User: The target is Prophage CP4-57 regulatory protein from Methylomonas, possibly just one domain of it.

Target sequence: MAKNIIMLLRFAAASEATGRPRTSFYRAIKAGLLPPPIKIGEASAWPSNEIEIINKAFIAGKSELEIKQLVSDLVAARAHAA

Starting nanobody: QVQLQESGGGLVQAGGSLRLSCAASGNISSSSRMGWYRQAPGKEREFVAGINSVGRTTYADSVKGRFTISRDNAKNTVYLQMNSLKPEDTAVYYCAVLDLRLYDDFEIKDYWGQGTQVTVSS

Co-folded model of the target and the binder:
């Protein structure tokens, strides 16, 4: 099998993938613990590679400060997506 | 696979300055973050400063205004300029690299140096 495919997750899938119901999900975005969505037309989506990396950071026991730094880095990397 | 080599630690009097360096060997992605942590005797390791691949910096409140982090991407080297040192800054300082692999496999990898002692005498 080839490399992992990046999926653009709508809210329901992203909510499930992070284990955060709606209120917690949007609070996490505001707190910088999840990235803001990208837009596909009018729809919001969250890249699955970013969610997976953030999940791995939580599993590894990273502090909230470290996760906020990670999220900022992931958003910055969007400008150089290749 | 990445190896980190710290340098620049030592003994300095309060109010003095030191400059730490850390060179990374091996391949680091274009999305890496480099930083410094410290651990004083009997305490948990704490974040000091970080800098991402595009130069955005973050500092712990206890060092903001006194410490400056910078990096040279061509040399894969991170620096910590420590000014106005206090006895409370005494610790082993660890270089850390967070490597983000965004497109082939979705991985986050930590690399840590062995640490360099900084001692600030009153």
């Amino acid at each position: 099998m080839a490399k992992n495919i990046i999926m653009l997750l709508r809210f329901a899938a992203a909510s499930e993938a992070t284990g955060r119901p709606r209120t917690s999900f949007y609070r996490a975005i505001k707190a910088g613990l999840l990235p803001p969505p990208i837009k596909i037309g009018e729809a919001s989506a969250w890249p699955s590679n970013e969610i997976e990396i953030i999940n791995k950071a939580f599993i590894a026991g990273k502090s909230e400060l470290e996760i906020k730094q990670l999220v900022s880095d992931l958003v910055a990397a969007r400008a150089h997506a290749a | 696979q990445v190896q980190l080599q710290e340098s620049g630690g030592g003994l300095v009097q309060a109010g003095g300055s030191l400059r730490l360096s850390c060179a990374a060997s091996g391949n680091i992605s274009s999305s890496s973050r480099m930083g410094w942590y410290r651990q004083a005797p009997g305490k948990e390791r704490e974040f000091v400063a970080g800098i991402n691949s595009v130069g955005r910096t973050t500092y712990a409140d206890s060092v903001k205004g006194r410490f400056t982090i910078s990096r040279d991407n061509a040399k894969n080297t991170v620096y910590l300029q420590m000014n106005s040192l206090k006895p409370e800054d005494t610790a082993v300082y660890y270089c850390a690299v967070l490597d983000l692999r965004l497109y082939d496999d979705f991985e986050i990898k930590d690399y840590w140096g062995q640490g360099t002692q900084v001692t600030v005498s009153s």

The structures and changes in binding discussed here are all computed, not measured. Suppose D105T is introduced into the binder. What happens to its binding?

Advisor: It is predicted to weaken, so the starting design remains the parent. Asp105 in CDR3 (numbered sequentially along the chain) only grazes the target's Asn4, and the threonine variant has no reliable pose. So faint a contact does not explain the loss.

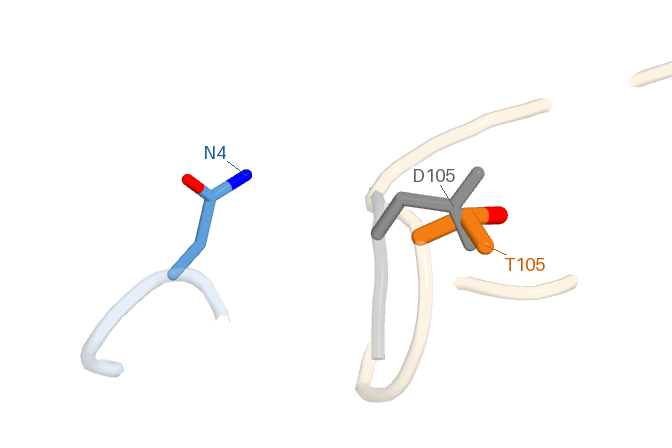
D105T near target Asn4, overlaid on the parent's pose, with the old side chain gray, the new one orange and target residues blue. Only one of the repeated predictions is pictured each time, with dashes for its possible hydrogen bonds; some don't hold up in repeat predictions, and the text doesn't count them.

User: Could R33Q with F106M weaken the interaction?

Advisor: Yes, the predicted loss is large. Arg33 in CDR1 rests against target Gln69 and forms a salt bridge with Asp73. Phe106 in CDR3 nestles among target Asn4, Ile6, Asn49, Glu52 and Ile53, its backbone hydrogen-bonded to Lys56. The variant lacks both the charge and the ring and finds no dependable pose. Either could be responsible.

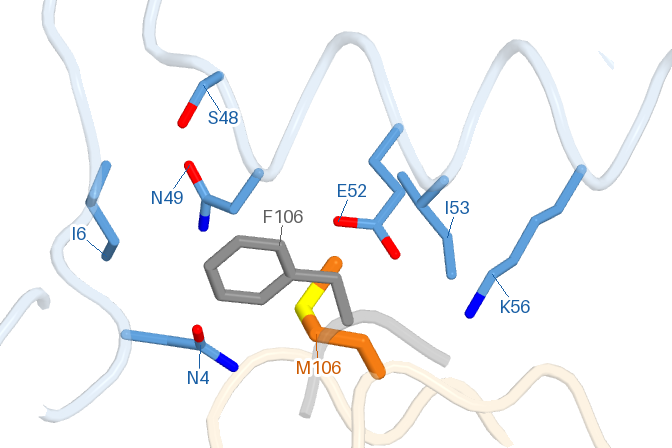
F106M among target Asn4, Ile6, Asn49, Glu52, Ile53 and Lys56.

User: In the model, do L98P, R101K and Y103L together tighten or loosen the complex?

Advisor: They loosen the modelled complex greatly, leaving its pose uncertain. In CDR3, Leu98 and Arg101 only brush target Lys62 and Ile53 respectively, while Tyr103 lies against Ile6 and Ala81. Losing that ring may matter, or proline may distort the loop.

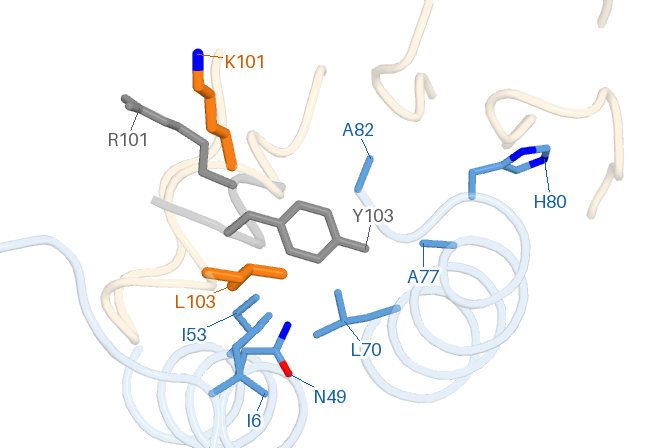
Y103L and R101K on the parent's pose, near target Ile6, Ile53 and His80.

User: Suppose the binder carries T57I and D110E. What follows?

Advisor: Binding probably weakens, with no trustworthy pose predicted. Thr57 in CDR2 has no stable target contact, whereas Asp110 in CDR3 forms a salt bridge with target Lys62. Glutamate keeps the charge but is longer, which might misplace it, though T57I could also contribute.

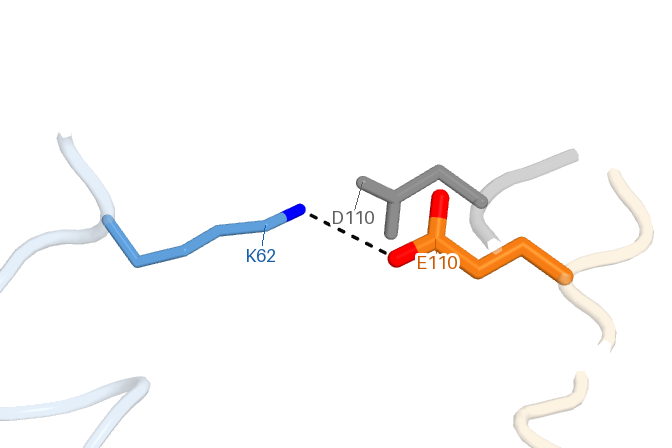
D110E beside target Lys62.

User: Could S31V weaken the interaction?

Advisor: Unlikely; it is predicted to strengthen it, and this variant becomes the parent. Ser31 in CDR1 hardly reaches target Ala77, but valine sits against it, plausibly a better nonpolar match for alanine's methyl group. The binder's Leu102 also gains packing with target Asn49 and Leu74, and Asp105 a backbone hydrogen bond to Asn4, while Phe106 loses Ile53.

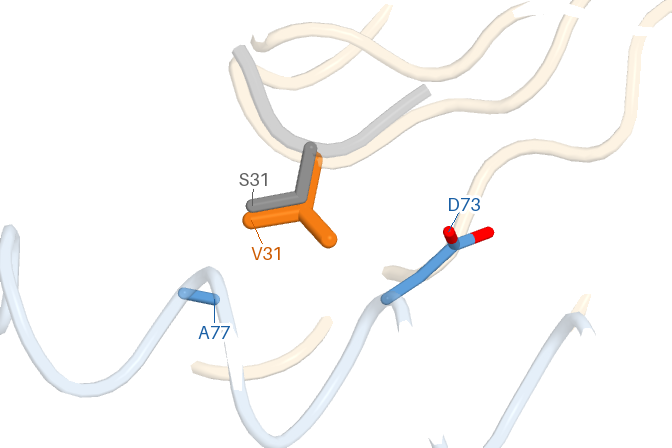
S31V near target Asp73 and Ala77.

User: Do S30R and S53F tighten or loosen the modelled complex?

Advisor: They tighten it in the model, and both carry forward. Neither serine holds a steady contact. Phe53 in CDR2 now covers target Ala76, Ala77 and His80, a helical patch whose small alanines leave room for a ring, while Arg30 in CDR1 just skims His80. The binder's Arg56 gains a hydrogen bond to target Ser72, though the new Asn49 and Asn4 contacts lapse. The ring looks the likelier cause, but this step does not isolate it.

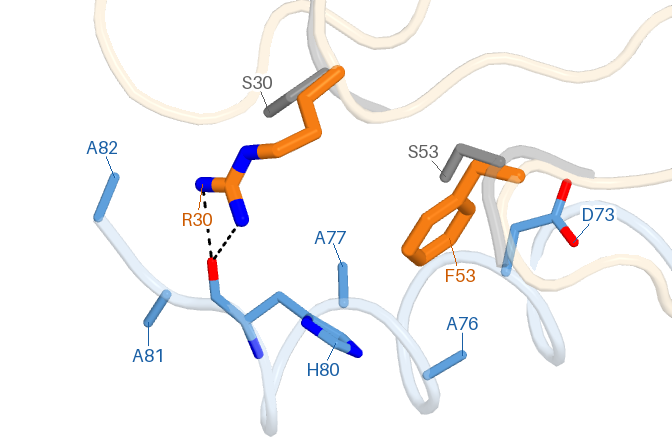
S53F and S30R near target Ala76, Ala77 and His80.

User: Suppose D105S is introduced. How does binding respond?

Advisor: Little change is predicted, and the parent stays. Asp105 grazes target Asn4 and Lys56, and serine only Asn4. Some neighboring CDR3 packing on target Lys56 and Ile53 also fades. The charge seems dispensable, so threonine's earlier cost may reflect its branched shape, although the parent differs.

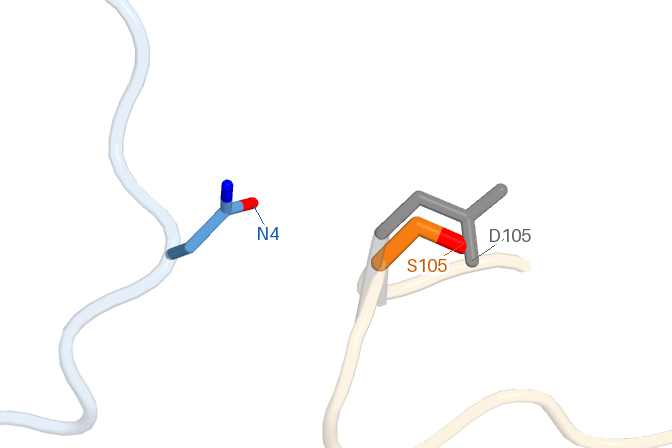
D105S beside target Asn4.

User: Could R33F, Y103F and F106R weaken the interaction?

Advisor: Yes, severely by prediction, and no convincing pose emerges. The binder gives up Arg33's charge opposite target Asp73 and the hydroxyl of Tyr103 near Ile6 and Ala81. It also puts a charge where Phe106 meets Ile6 and its neighbors. Their individual costs cannot be separated.

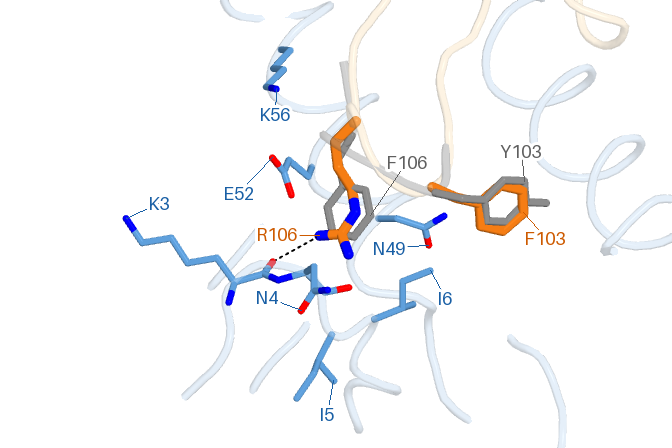
F106R and Y103F near target Asn4, Ile6, Asn49, Glu52 and Lys56.

User: In the model, does T58V tighten or loosen the complex?

Advisor: Neither; predicted binding is about the same, and the parent is kept. Thr58 in CDR2 only brushes target Gln69, as does the similarly shaped valine, suggesting the hydroxyl adds little.

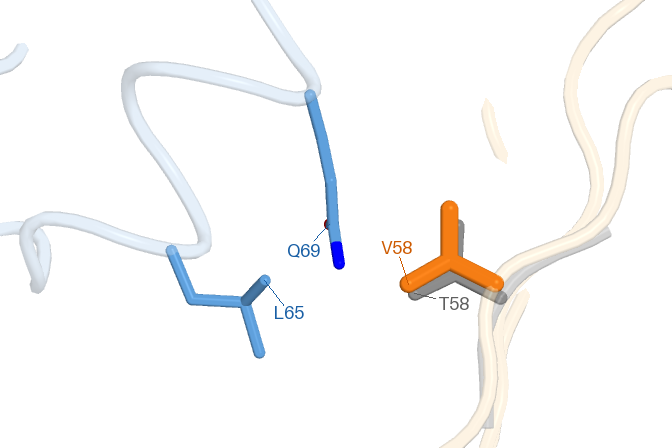
T58V near target Leu65 and Gln69.

User: Suppose R33H and V54S go in together. What happens?

Advisor: Predicted binding falls sharply. His33 still leans on target Gln69, but the salt bridge with Asp73 disappears, as might be expected of a shorter, mostly neutral side chain. Ser54 in CDR2 loses valine's faint contact with target His80. The salt bridge is probably the greater loss.

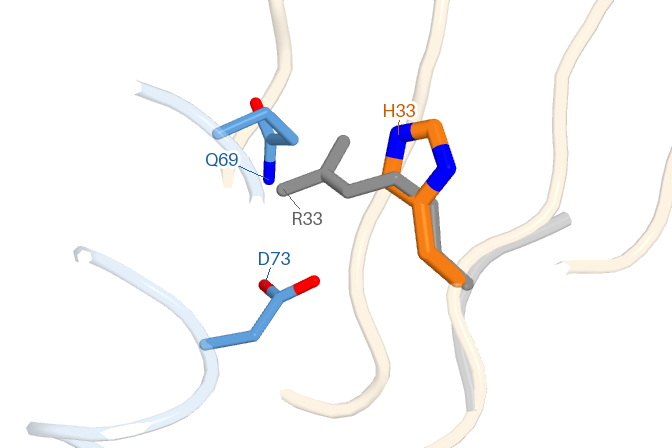
R33H beside target Gln69 and Asp73.

User: Could L98P with E107M weaken the interaction?

Advisor: Yes, a steep decline is predicted, without a reliable pose. Glu107 in CDR3 lies along target Lys56 and forms a salt bridge with it, which methionine cannot do. Proline again replaces Leu98, which scarcely meets target Lys62, and may strain the loop, so the cause is ambiguous.

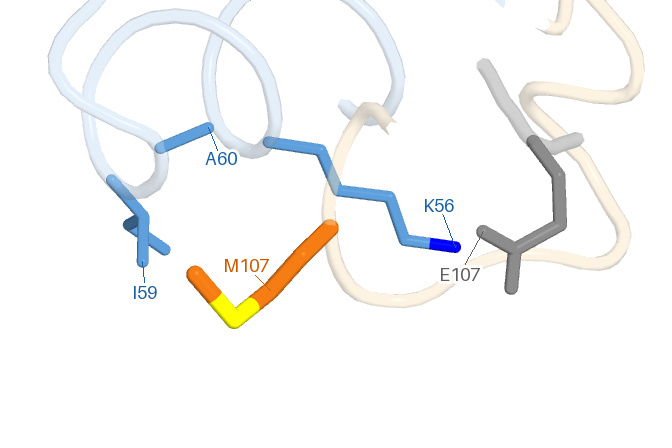
E107M on the parent's pose, near target Lys56, Ile59 and Ala60.

User: Does T58S tighten or loosen the modelled complex?

Advisor: Neither; predicted binding holds steady, and the parent stays. Serine grazes target Gln69 just as threonine does, and the binder's Phe106 picks up target Ile5 without evident benefit. Position 58 appears tolerant of small residues.

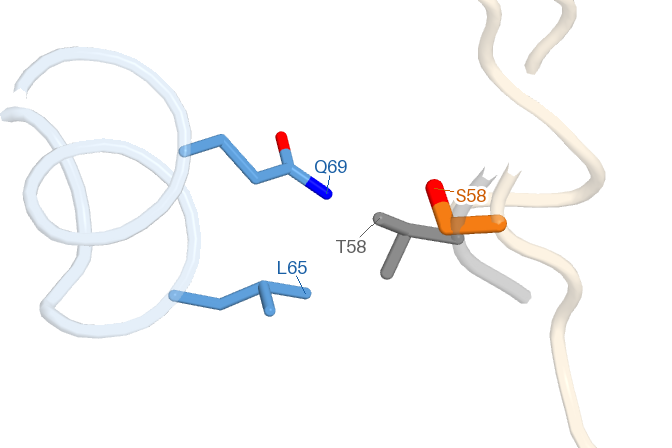
T58S near target Leu65 and Gln69.

User: Suppose CDR3 receives D105E, F106L and D110T. What happens to binding?

Advisor: It is predicted to weaken greatly. Leu106 keeps target Asn49, Glu52 and the backbone bond to Lys56, and adds Ile53, but misses Asn4 and Ile6, which the larger ring reaches. Thr110 cannot form the salt bridge with target Lys62, and Glu105 has no steady partner. The binder's Glu107 and Ile108 also release target Lys56 and Ala57, so the damage seems spread along the loop.

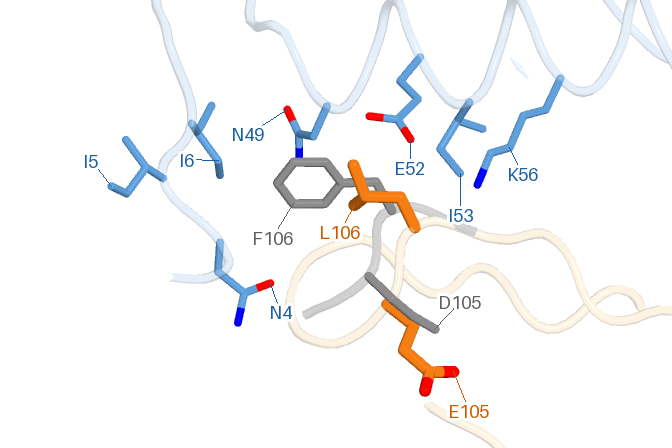
F106L and D105E near target Asn4, Ile6, Asn49, Glu52, Ile53 and Lys56.

User: Could R30S, V54A and L102Y weaken the interaction?

Advisor: Yes, the predicted drop is large. Leu102 in CDR3 sits against target Leu74 and hydrogen-bonds through its backbone to Asn49. Tyrosine does neither, and neighboring Tyr103 loses target Ile6. Ser30 and Ala54 give up only faint contacts with target His80, so a poor fit of the bulky ring at 102 is the likelier explanation.

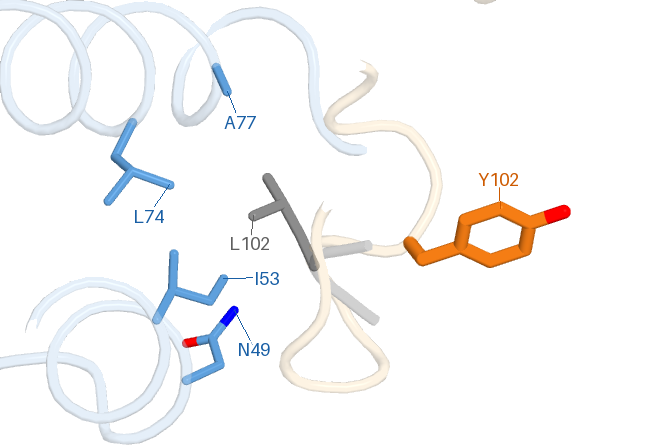
L102Y near target Asn49, Ile53, Leu74 and Ala77.

User: In the model, do N52L and L100N tighten or loosen the complex?

Advisor: They loosen it drastically, and the predicted pose becomes unreliable. Asn52 in CDR2 hydrogen-bonds to target Asp73, while Leu100 in CDR3 meets target Leu70. The swap would put a nonpolar group beside a charge and a polar one against leucine. Either mismatch could be costly.

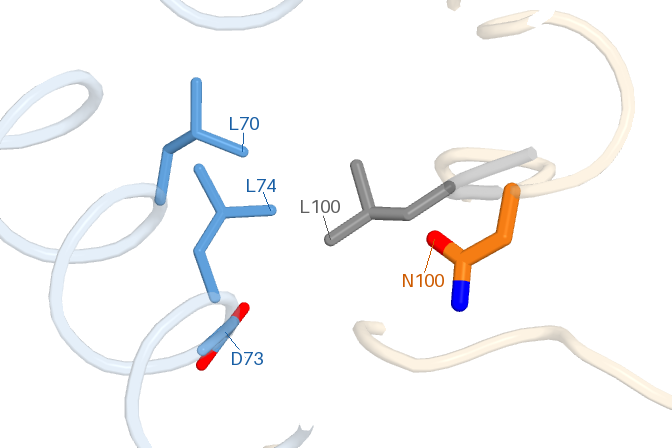
L100N on the parent's pose, near target Leu70, Asp73 and Leu74.

User: Suppose R30Q, L102H and D105E are introduced. What then?

Advisor: Predicted binding is much weaker. None of the new residues keeps a stable contact. His102 loses target Leu74 and Asn49, while Gln30 and Glu105 forfeit only glancing contacts. CDR3 appears to shift, with Leu100 trading target Leu70 for Asp73 and Ile108 leaving Ala57. This again suggests, without proving, that 102 prefers leucine to a ring.

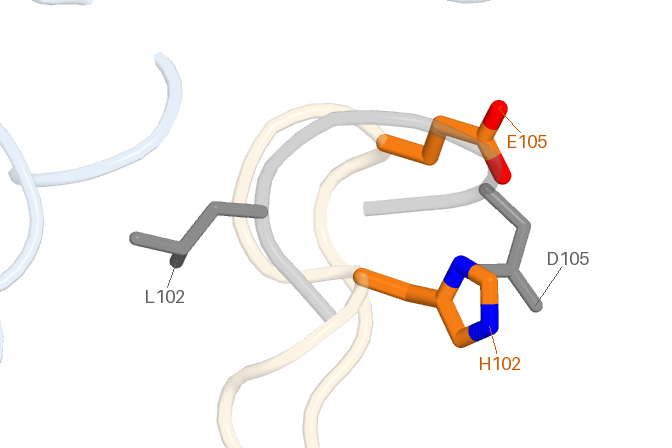
L102H and D105E with the parent overlaid on the variant's pose, where no target residue is near enough to draw.

User: Could R33L weaken the interaction?

Advisor: Yes, the prediction is far weaker binding, with no dependable pose. Leucine cannot replace Arg33's salt bridge to target Asp73. This step isolates the position, and it agrees with the glutamine, phenylalanine and histidine variants: a long, positively charged side chain seems necessary.

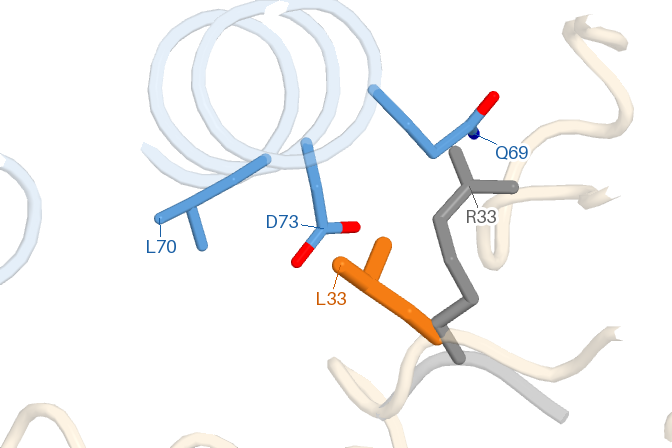
R33L near target Gln69, Leu70 and Asp73.

User: Do R56Q, D104E and D105S tighten or loosen the modelled complex?

Advisor: They tighten it in the model, giving a new parent. In CDR2, Arg56's hydrogen bond to target Ser72 gives way to light contact with Ser72 and Ala76. In CDR3, Glu104 loses aspartate's backbone bond to target Asn4 and, like Ser105, merely grazes it. The binder's Phe47 and Phe106 gain packing on target Gln69 and Ile53, while Val31 and Glu107 lose theirs on Ala77 and Lys56. These contacts do not clearly explain the gain.

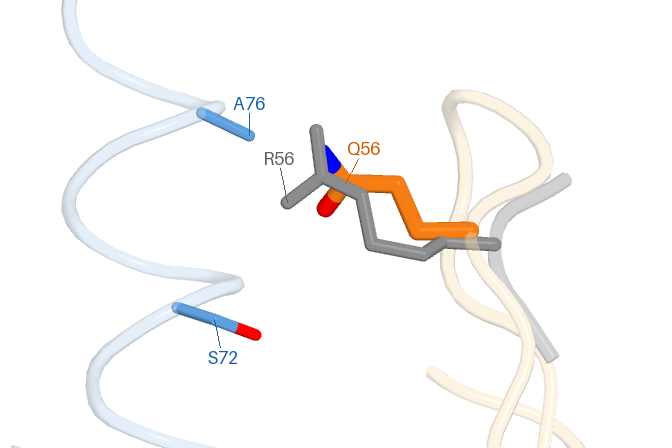
R56Q near target Ser72 and Ala76.

User: Suppose R30P is introduced. What happens to binding?

Advisor: Little change is predicted, and the parent stays. Arg30 here hydrogen-bonds to the backbone of target His80, while proline makes no steady contact. That bond appears to be worth little, perhaps because it lies at the edge of the interface.

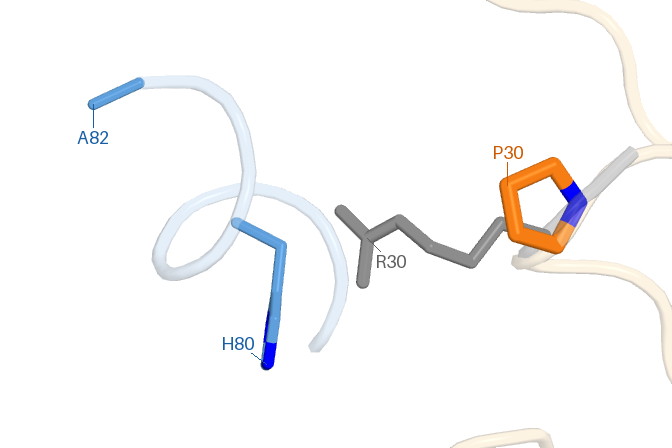
R30P near target His80 and Ala82.

User: Which design is best overall, and what does this target want?

Advisor: The best carries S30R, S31V, S53F, R56Q, D104E and D105S. It is predicted to bind far better than the start, with a confidently modelled interface.

Its sequence: QVQLQESGGGLVQAGGSLRLSCAASGNISRVSRMGWYRQAPGKEREFVAGINFVGQTTYADSVKGRFTISRDNAKNTVYLQMNSLKPEDTAVYYCAVLDLRLYESFEIKDYWGQGTQVTVSS

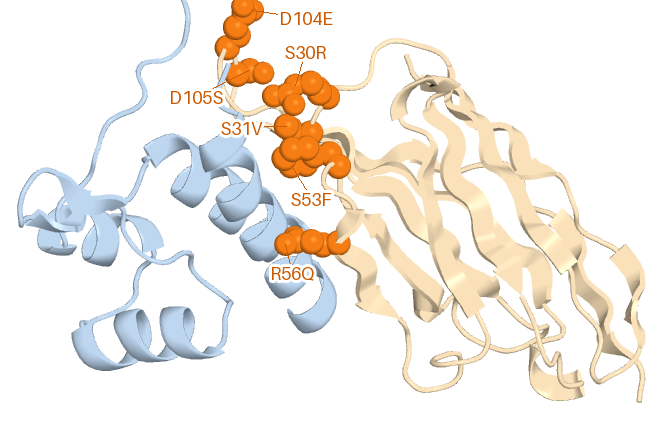
The final complex, with the target pale blue, the binder pale orange and side chains that differ from the start as orange spheres.

The predictions favor a long positive side chain at binder position 33 and a hydrogen-bond donor at 52, both facing target Asp73, plus a short acid at 110 for Lys62. They favor nonpolar cover for the helix bearing target Ala76, Ala77 and His80, through Phe53 and the Val31 substitution. In CDR3, they favor Leu100 and Leu102 against the patch around target Leu74, rings at 103 and 106 reaching Ile6, and Ile108 against Ala57. Framework Tyr37 and Phe47, never varied, add a hydrogen bond to target Glu66 and packing on Leu65 and Gln69.

Binder positions 30 and 58 look tolerant, and 105 accepts serine. The predictions argue most clearly against replacing Arg33 or putting threonine at 105. On weaker evidence from combined mutations, they also disfavor proline at 98, a polar residue at 100, rings at 102, and giving up Phe106 or Asp110.